User: The target is a DNA-binding protein from Actinomycetes.

Target sequence: MAYGTVKFFKPEKGWGAITSPDLPAGCDVWVHFSAIEMDGFRVLEAGDQVEFDYEAAQQDSFRFRVTRVRKV

Starting minibinder: DLNEELKNEVINLYKAFAKEFGIDKVEEFLRKATSASIAAQYMYKDLDAKRKIDPRADKYYEELEKIVDKIAQQ

Modelled complex:
Amino acid sequence: MAYGTVKFFKPEKGWGAITSPDLPAGCDVWVHFSAIEMDGFRVLEAGDQVEFDYEAAQQDSFRFRVTRVRKV
Amino acid sequence: DLNEELKNEVINLYKAFAKEFGIDKVEEFLRKATSASIAAQYMYKDLDAKRKIDPRADKYYEELEKIVDKIAQQ
Repeated sequence: MAYGTVKFFKPEKGWGAITSPDLPAGCDVWVHFSAIEMDGFRVLEAGDQVEFDYEAAQQDSFRFRVTRVRKV
Repeated sequence: DLNEELKNEVINLYKAFAKEFGIDKVEEFLRKATSASIAAQYMYKDLDAKRKIDPRADKYYEELEKIVDKIAQQ
């Protein structure tokens, strides 16, 4: 379990990036709306504080992807 | 393209859902469903509302989750 801040989220594409001190330096984590724990339209906004789980993955230029995320 | 194919899968699932529940807004859904991700999001909105009062909607939620898993793997 890690904590971070949403850098950006593209609602039309349904994905974004989270930055966190819990990740290796220079690494952000890729997040898809399918991993967001909320009802209705699953979106994040830049600056949102989040709690998340992640795994190593190759997604675009990212080396990590979120497996579960919620706003805190 | 794969995004268009997945969008059409969501649209077809929504049509079946709308038919079973008597929902008369398929044309509005089609106008708003500009991508696979957006289509899934609008369907989640309707499904989350219906699932609170009618468990028959659960099967459509489960089917949508399968499509969303494919969307997320791109």

Model: All structures and effects on binding here are computed predictions, not measurements.

User: The first step is Y44R/K45D. Binder Tyr44 rests against target Phe33 and Arg42, and binder Lys45 grazes target Gly40. Does this improve binding?

Model: No, a regression is predicted, so the starting design remains the current lead. The variant has no reliable placement on the target, and either replacement could be responsible.

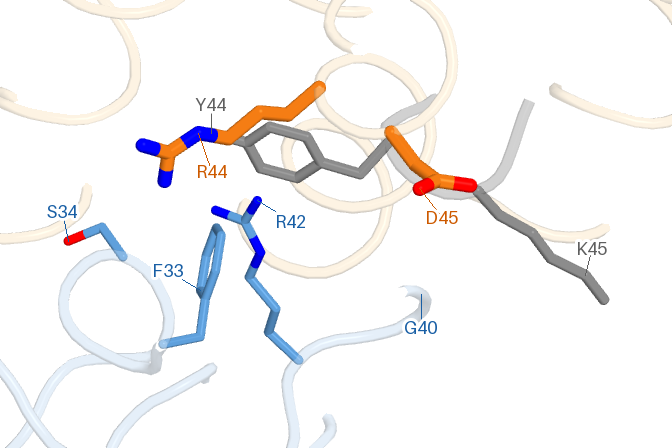
Y44R/K45D near target Phe33, Gly40 and Arg42, with old side chains gray, new ones orange and target residues blue. Throughout, dashed lines are the polar contacts of just the one model drawn; only those that persist from model to model count as bonds in the text.

User: Binder Ser37, in helix 3, touches target Phe33 and hydrogen-bonds to the target's Lys13 backbone. Does S37L weaken or strengthen the grip?

Model: It weakens the predicted grip, and no clear binding mode emerges. Leucine gives up the hydroxyl and may be too large here.

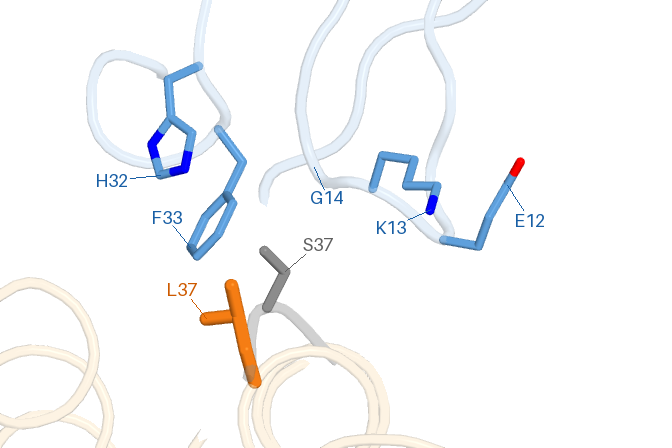
S37L beside target Lys13, Gly14 and Phe33.

User: Thr34, in a binder loop, hydrogen-bonds to target Glu12. Does T34S favour binding or disfavour it?

Model: Neither, the prediction suggests, and threonine stays. Serine makes no lasting target contact, so that bond seems to contribute little in this design.

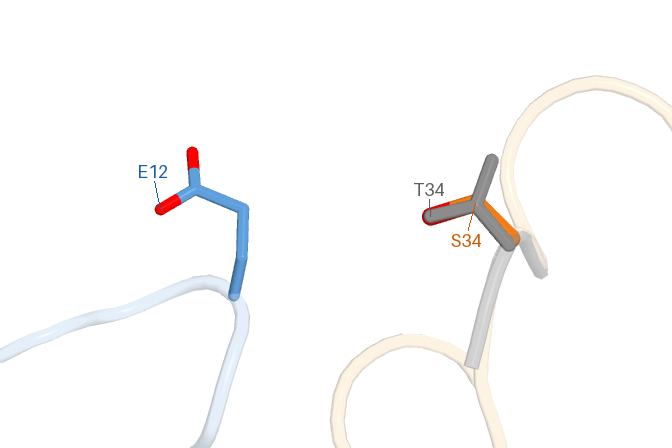
T34S beside target Glu12.

User: S37V/I71M replaces binder Ser37, which meets target Lys13 and Phe33, and binder Ile71, which brushes target His32. Is binding impaired?

Model: Not at all; predicted binding is greatly enhanced, and this becomes the current lead. The valine sits against target Lys13 and Phe33, while the methionine reaches Phe33 from helix 4. Burying that aromatic ring between nonpolar side chains probably helps, though this step cannot divide the credit.

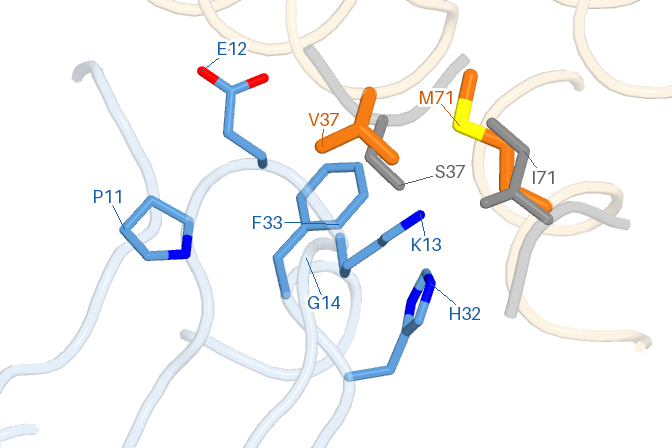
S37V/I71M around target Lys13, His32 and Phe33.

User: Binder Gln41 touches target Phe33, Phe41 and Arg42, hydrogen-bonding to the arginine's backbone. Binder Val68 covers target Phe33 and Ser34. Is Q41L/V68D a stronger or weaker binder than the current lead?

Model: Much weaker, as modelled, with no dependable bound structure. Leucine's side chain cannot form that bond, and aspartate would bring charge against a nonpolar ring. Either could hurt.

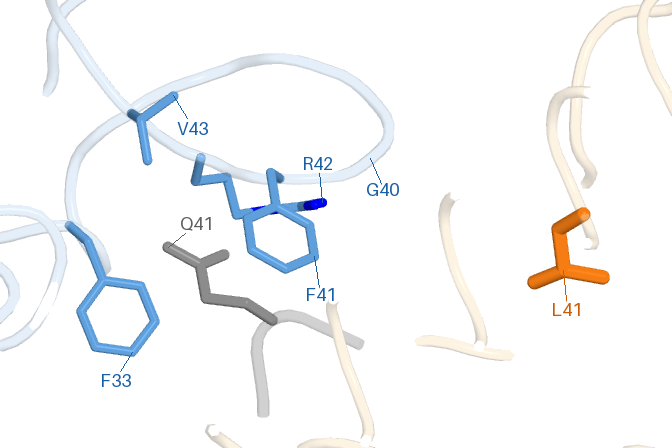
Q41L laid onto the earlier design's pose, near target Phe33, Phe41 and Arg42.

User: Binder Asn3, in helix 1, has no persistent target contact. Is N3D an improvement?

Model: Yes, a predicted improvement, and it is carried forward. Aspartate makes no regular contact either, so the interface does not explain the gain.

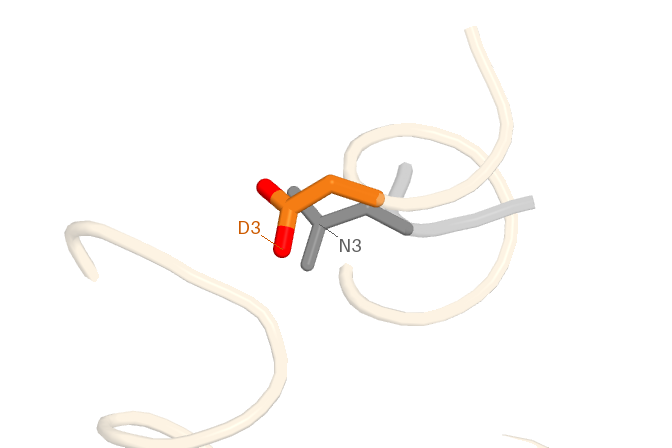
N3D, with no target residue close enough to draw.

User: V37Y/Q41M replaces binder Val37, against target Lys13 and Phe33, and binder Gln41, bonded to the target's Arg42 backbone. What happens to the grip?

Model: It is expected to weaken sharply, and the binder's placement becomes uncertain. Tyrosine may crowd the site, while methionine lacks glutamine's hydrogen-bonding amide.

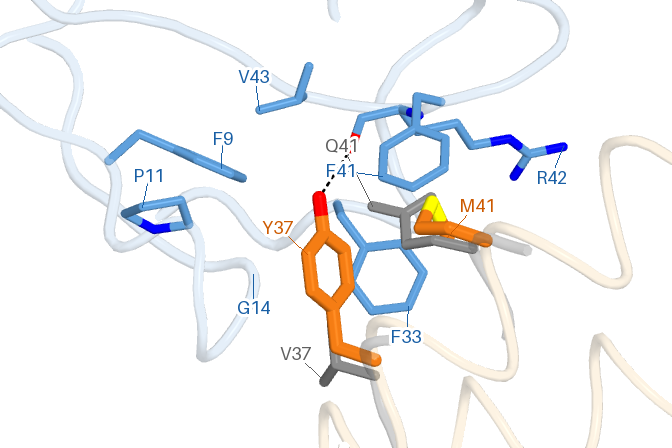
V37Y/Q41M among target Gly14, Phe33, Phe41 and Arg42.

User: Binder Asp48 touches the target's like-charged Asp39, bonds to its Gly40 backbone and forms a salt bridge with its Arg42. Binder Glu65 has no steady partner. Does D48E/E65D favour binding?

Model: It strongly disfavours predicted binding. Binder Glu48 only skims target Gly40. Although binder Ile38 gains contact with target Glu12, binder Ala40 leaves target Phe33, and binder Lys52 loses its salt bridge to target Asp39. The longer acid at 48 may misplace its charge, but the other replacement could also matter.

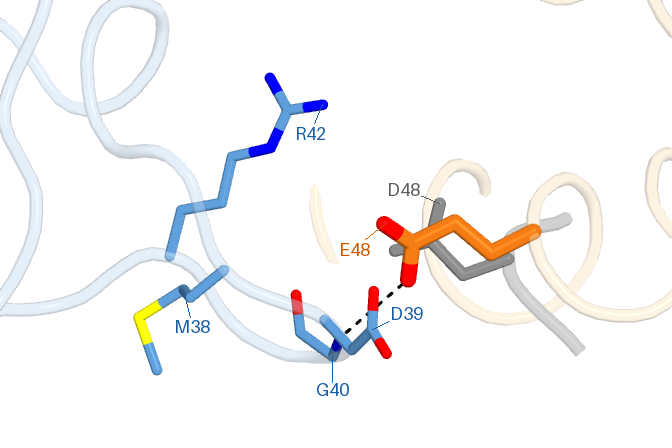
D48E near target Asp39, Gly40 and Arg42.

User: V37F changes only binder Val37, which lies against target Lys13 and Phe33. Is binding impaired?

Model: Yes, severely in the prediction, which yields no convincing complex. An aromatic ring probably needs more room than this site offers.

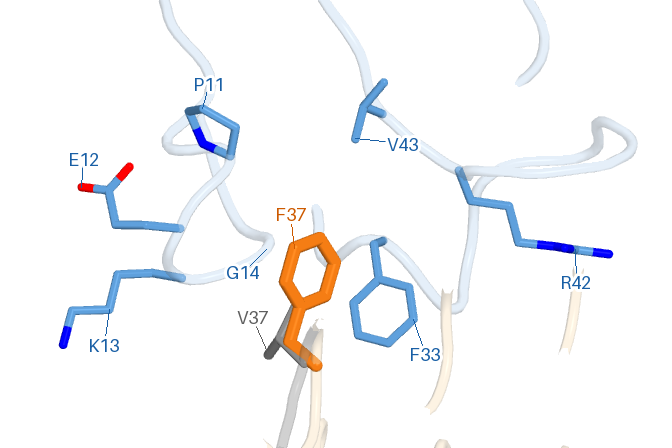
V37F beside target Lys13, Gly14 and Phe33.

User: Binder Gln41 contacts target Phe33, Phe41 and Arg42, and binder Tyr42 leans on target Phe41. Is Q41N/Y42L stronger or weaker than the current lead?

Model: Stronger, by prediction, and both replacements are kept. Asparagine preserves glutamine's contacts, including the backbone bond, and leucine still covers target Phe41. Binder Thr34, Ser35 and Ile38 regain contact with target Glu12, while binder Tyr44 leaves target Phe33. The smaller pair may let helix 3 and the preceding loop settle better.

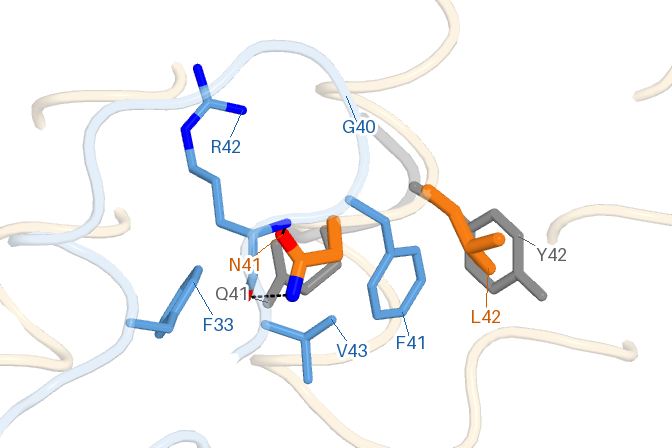
Q41N/Y42L against target Phe33, Phe41 and Arg42.

User: Binder Val37 now nestles against target Lys13, Gly14 and Phe33. Does V37M improve binding?

Model: No, a large regression is predicted. Methionine keeps those neighbours and adds target Pro11, but binder Thr34 loses its bond to target Glu12, and binder Asp48 its salt bridge to target Arg42. The longer chain may nudge the binder out of position.

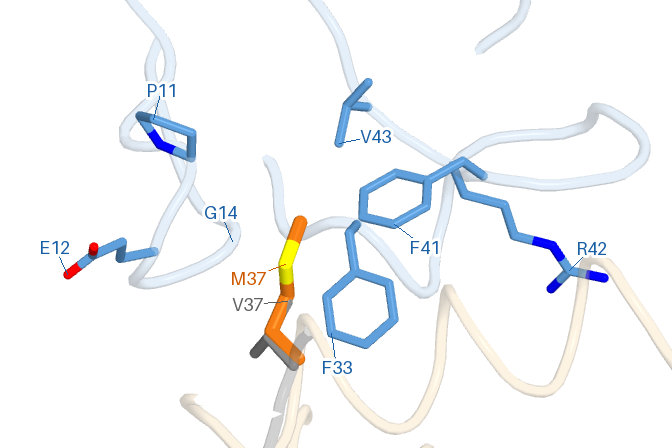
V37M near target Pro11, Gly14 and Phe33.

User: Binder Tyr44 now lies against target Arg42. Does Y44K weaken or strengthen the grip?

Model: It strengthens the modelled grip and joins the current lead. Lysine hydrogen-bonds to the backbones of target Met38 and Gly40 and touches target Gly40 and Arg42. Its amino group suits backbone oxygens, which apparently outweighs both the like charge of Arg42 and that arginine's lost salt bridge with binder Asp48.

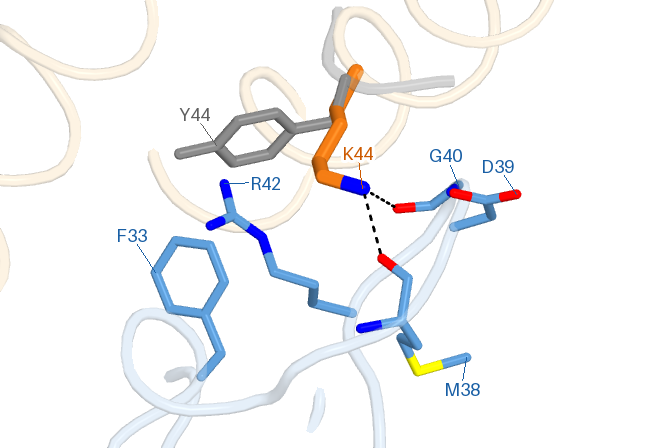
Y44K beside target Met38, Gly40 and Arg42.

User: Binder Glu65, in helix 4, now forms a salt bridge with target Arg42. Does E65W favour binding or disfavour it?

Model: It heavily disfavours computed binding. Tryptophan contacts target Ser34 and Arg42, but the salt bridge goes, and binder Lys44 stops packing against target Gly40. Bulk seems a poor substitute for the charge pairing.

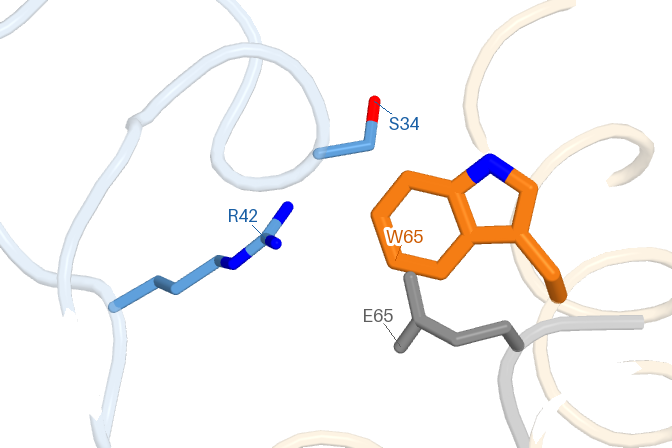
E65W beside target Ser34 and Arg42.

User: Binder Asn41 meets target Phe33, Phe41 and Arg42, while binder Ala72 lightly touches target His32, Ser34 and Arg65. Is binding impaired by N41I/A72Y?

Model: Yes, predicted binding suffers greatly, with no well-defined arrangement. Isoleucine removes the amide that bonds to the target backbone, and tyrosine may be too big for alanine's place.

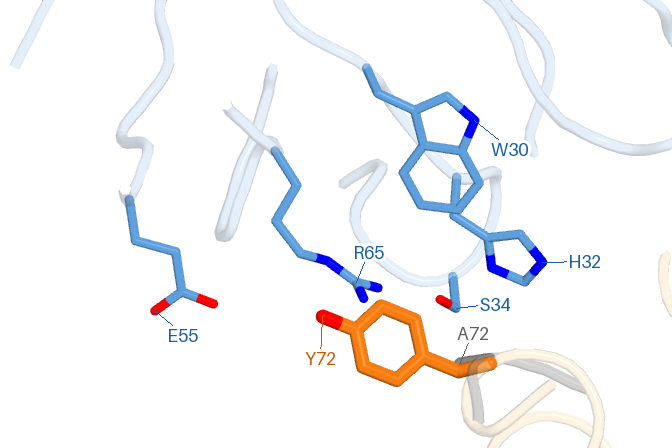
A72Y laid onto the earlier design's pose, near target His32, Ser34 and Arg65.

User: V37S restores serine where binder Val37 touches target Lys13, Gly14 and Phe33. Is that stronger or weaker than the current lead?

Model: Far weaker, as predicted. Serine touches target Phe33 and recovers the bond to the Lys13 backbone, and binder Asp48 pairs with target Arg42 again. However, binder Ala40 leaves Phe33, and binder Lys44 loses both backbone bonds. Valine itself therefore matters, perhaps because its compact nonpolar shape seats the whole helix.

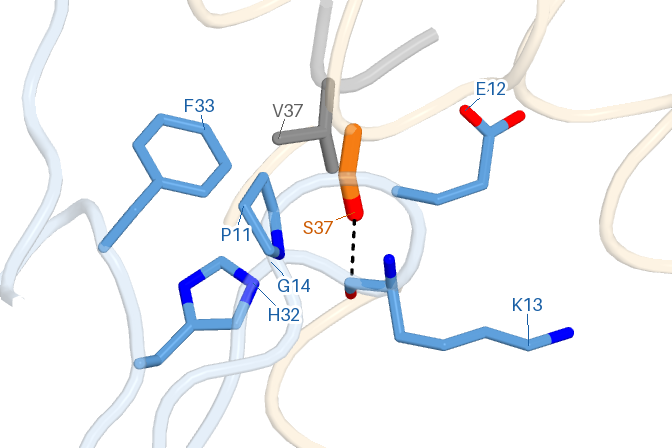
V37S beside target Lys13, Gly14 and Phe33.

User: N41I alone replaces binder Asn41, which touches target Phe33 and Phe41 and bonds to the target's Arg42 backbone. Is it an improvement?

Model: No, it is a major predicted regression, without a trustworthy bound structure. Isoleucine is harmful even with binder Ala72 intact, plausibly through losing the hydrogen bond.

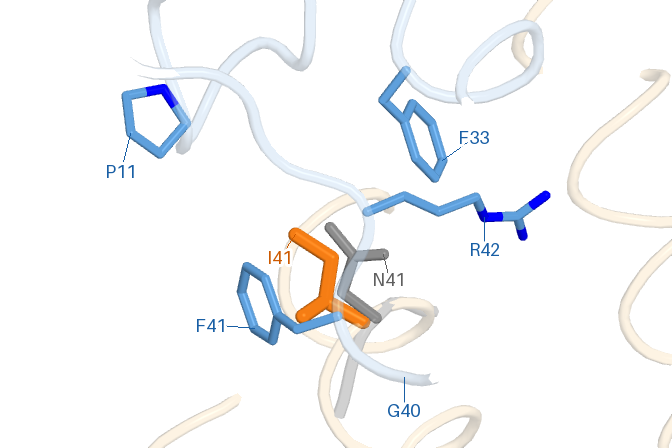
N41I laid onto the earlier design's pose, near target Phe33, Phe41 and Arg42.

User: Binder Asn41 bonds to the target backbone at Arg42, and binder Lys44 does so at Met38 and Gly40. Does restoring the originals with N41Q/K44Y loosen or tighten the grip?

Model: It greatly loosens the predicted grip. Glutamine keeps asparagine's contacts, but tyrosine trades lysine's bonds for packing against target Phe33 and Arg42. Binder Lys45 gains contact with target Phe41, and binder Asp48 with target Asp39 and Arg42. Meanwhile, binder Thr34 and Ser35 release target Glu12, and binder Glu65 loses its salt bridge. The lost polar contacts probably outweigh the gains.

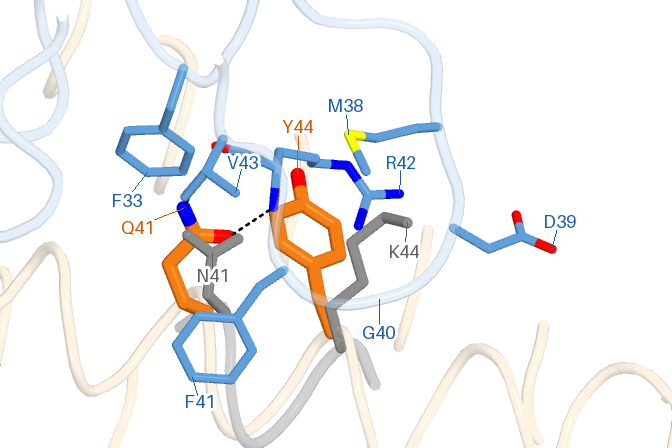
N41Q/K44Y among target Phe33, Met38, Gly40 and Arg42.

User: V37I/N41W replaces binder Val37, by target Lys13 and Gly14, and binder Asn41, by target Phe41 and Arg42. Both touch target Phe33. Does it favour binding?

Model: It is predicted to disfavour binding strongly, and no settled complex results. Both side chains grow, so crowding is plausible, alongside loss of the amide.

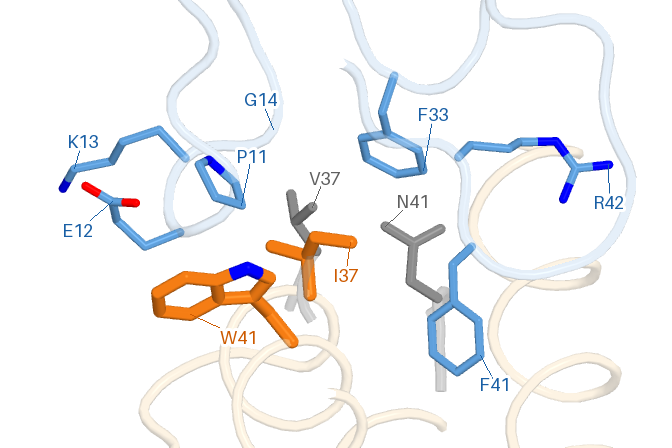
V37I/N41W near target Lys13, Phe33, Phe41 and Arg42.

User: Binder Thr34 bonds to target Glu12, and binder Asn41 to the target's Arg42 backbone. Is binding impaired by T34K/N41M?

Model: Yes, modelled binding falls steeply, leaving the contacts uncertain. This matches the other variants without an amide at binder position 41, although the lysine's own effect is unknown.

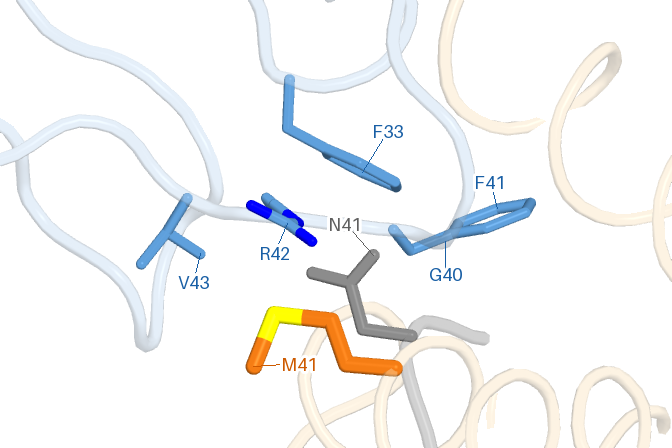
N41M near target Phe33, Phe41 and Arg42.

User: Which design is best overall?

Model: The one carrying N3D/S37V/Q41N/Y42L/Y44K/I71M. It has a confidently modelled interface and is predicted to bind far better than the starting design.

Final sequence: DLDEELKNEVINLYKAFAKEFGIDKVEEFLRKATSAVIAANLMKKDLDAKRKIDPRADKYYEELEKIVDKMAQQ

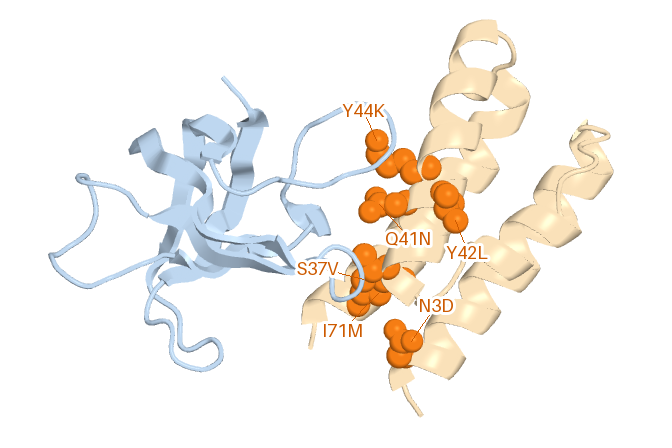
The final complex, with the target pale blue, the binder pale orange and side chains that differ from the start as orange spheres.

User: What does this target want from a binder?

Model: The predictions favour snug, mostly nonpolar cover for two target rings. Target Phe33 is surrounded by binder Val37, Ala40, Asn41, Val68 and Met71, and target Phe41 by binder Ile38, Asn41 and Leu42. Binder position 37 does best with compact valine.

They also favour hydrogen bonds to the target backbone, from an amide at binder position 41 to target Arg42, and from lysine at 44 to target Met38 and Gly40. Glutamate at binder position 65 complements target Arg42, while the small polar binder residues Thr34 and Ser35 engage target Glu12.

On the binder, the predictions argue against serine or bulky side chains at 37, nonpolar replacements at 41, and tryptophan at 65. Aspartate at 68, glutamate at 48 and tyrosine at 72 are also suspect, though each appears only alongside another replacement.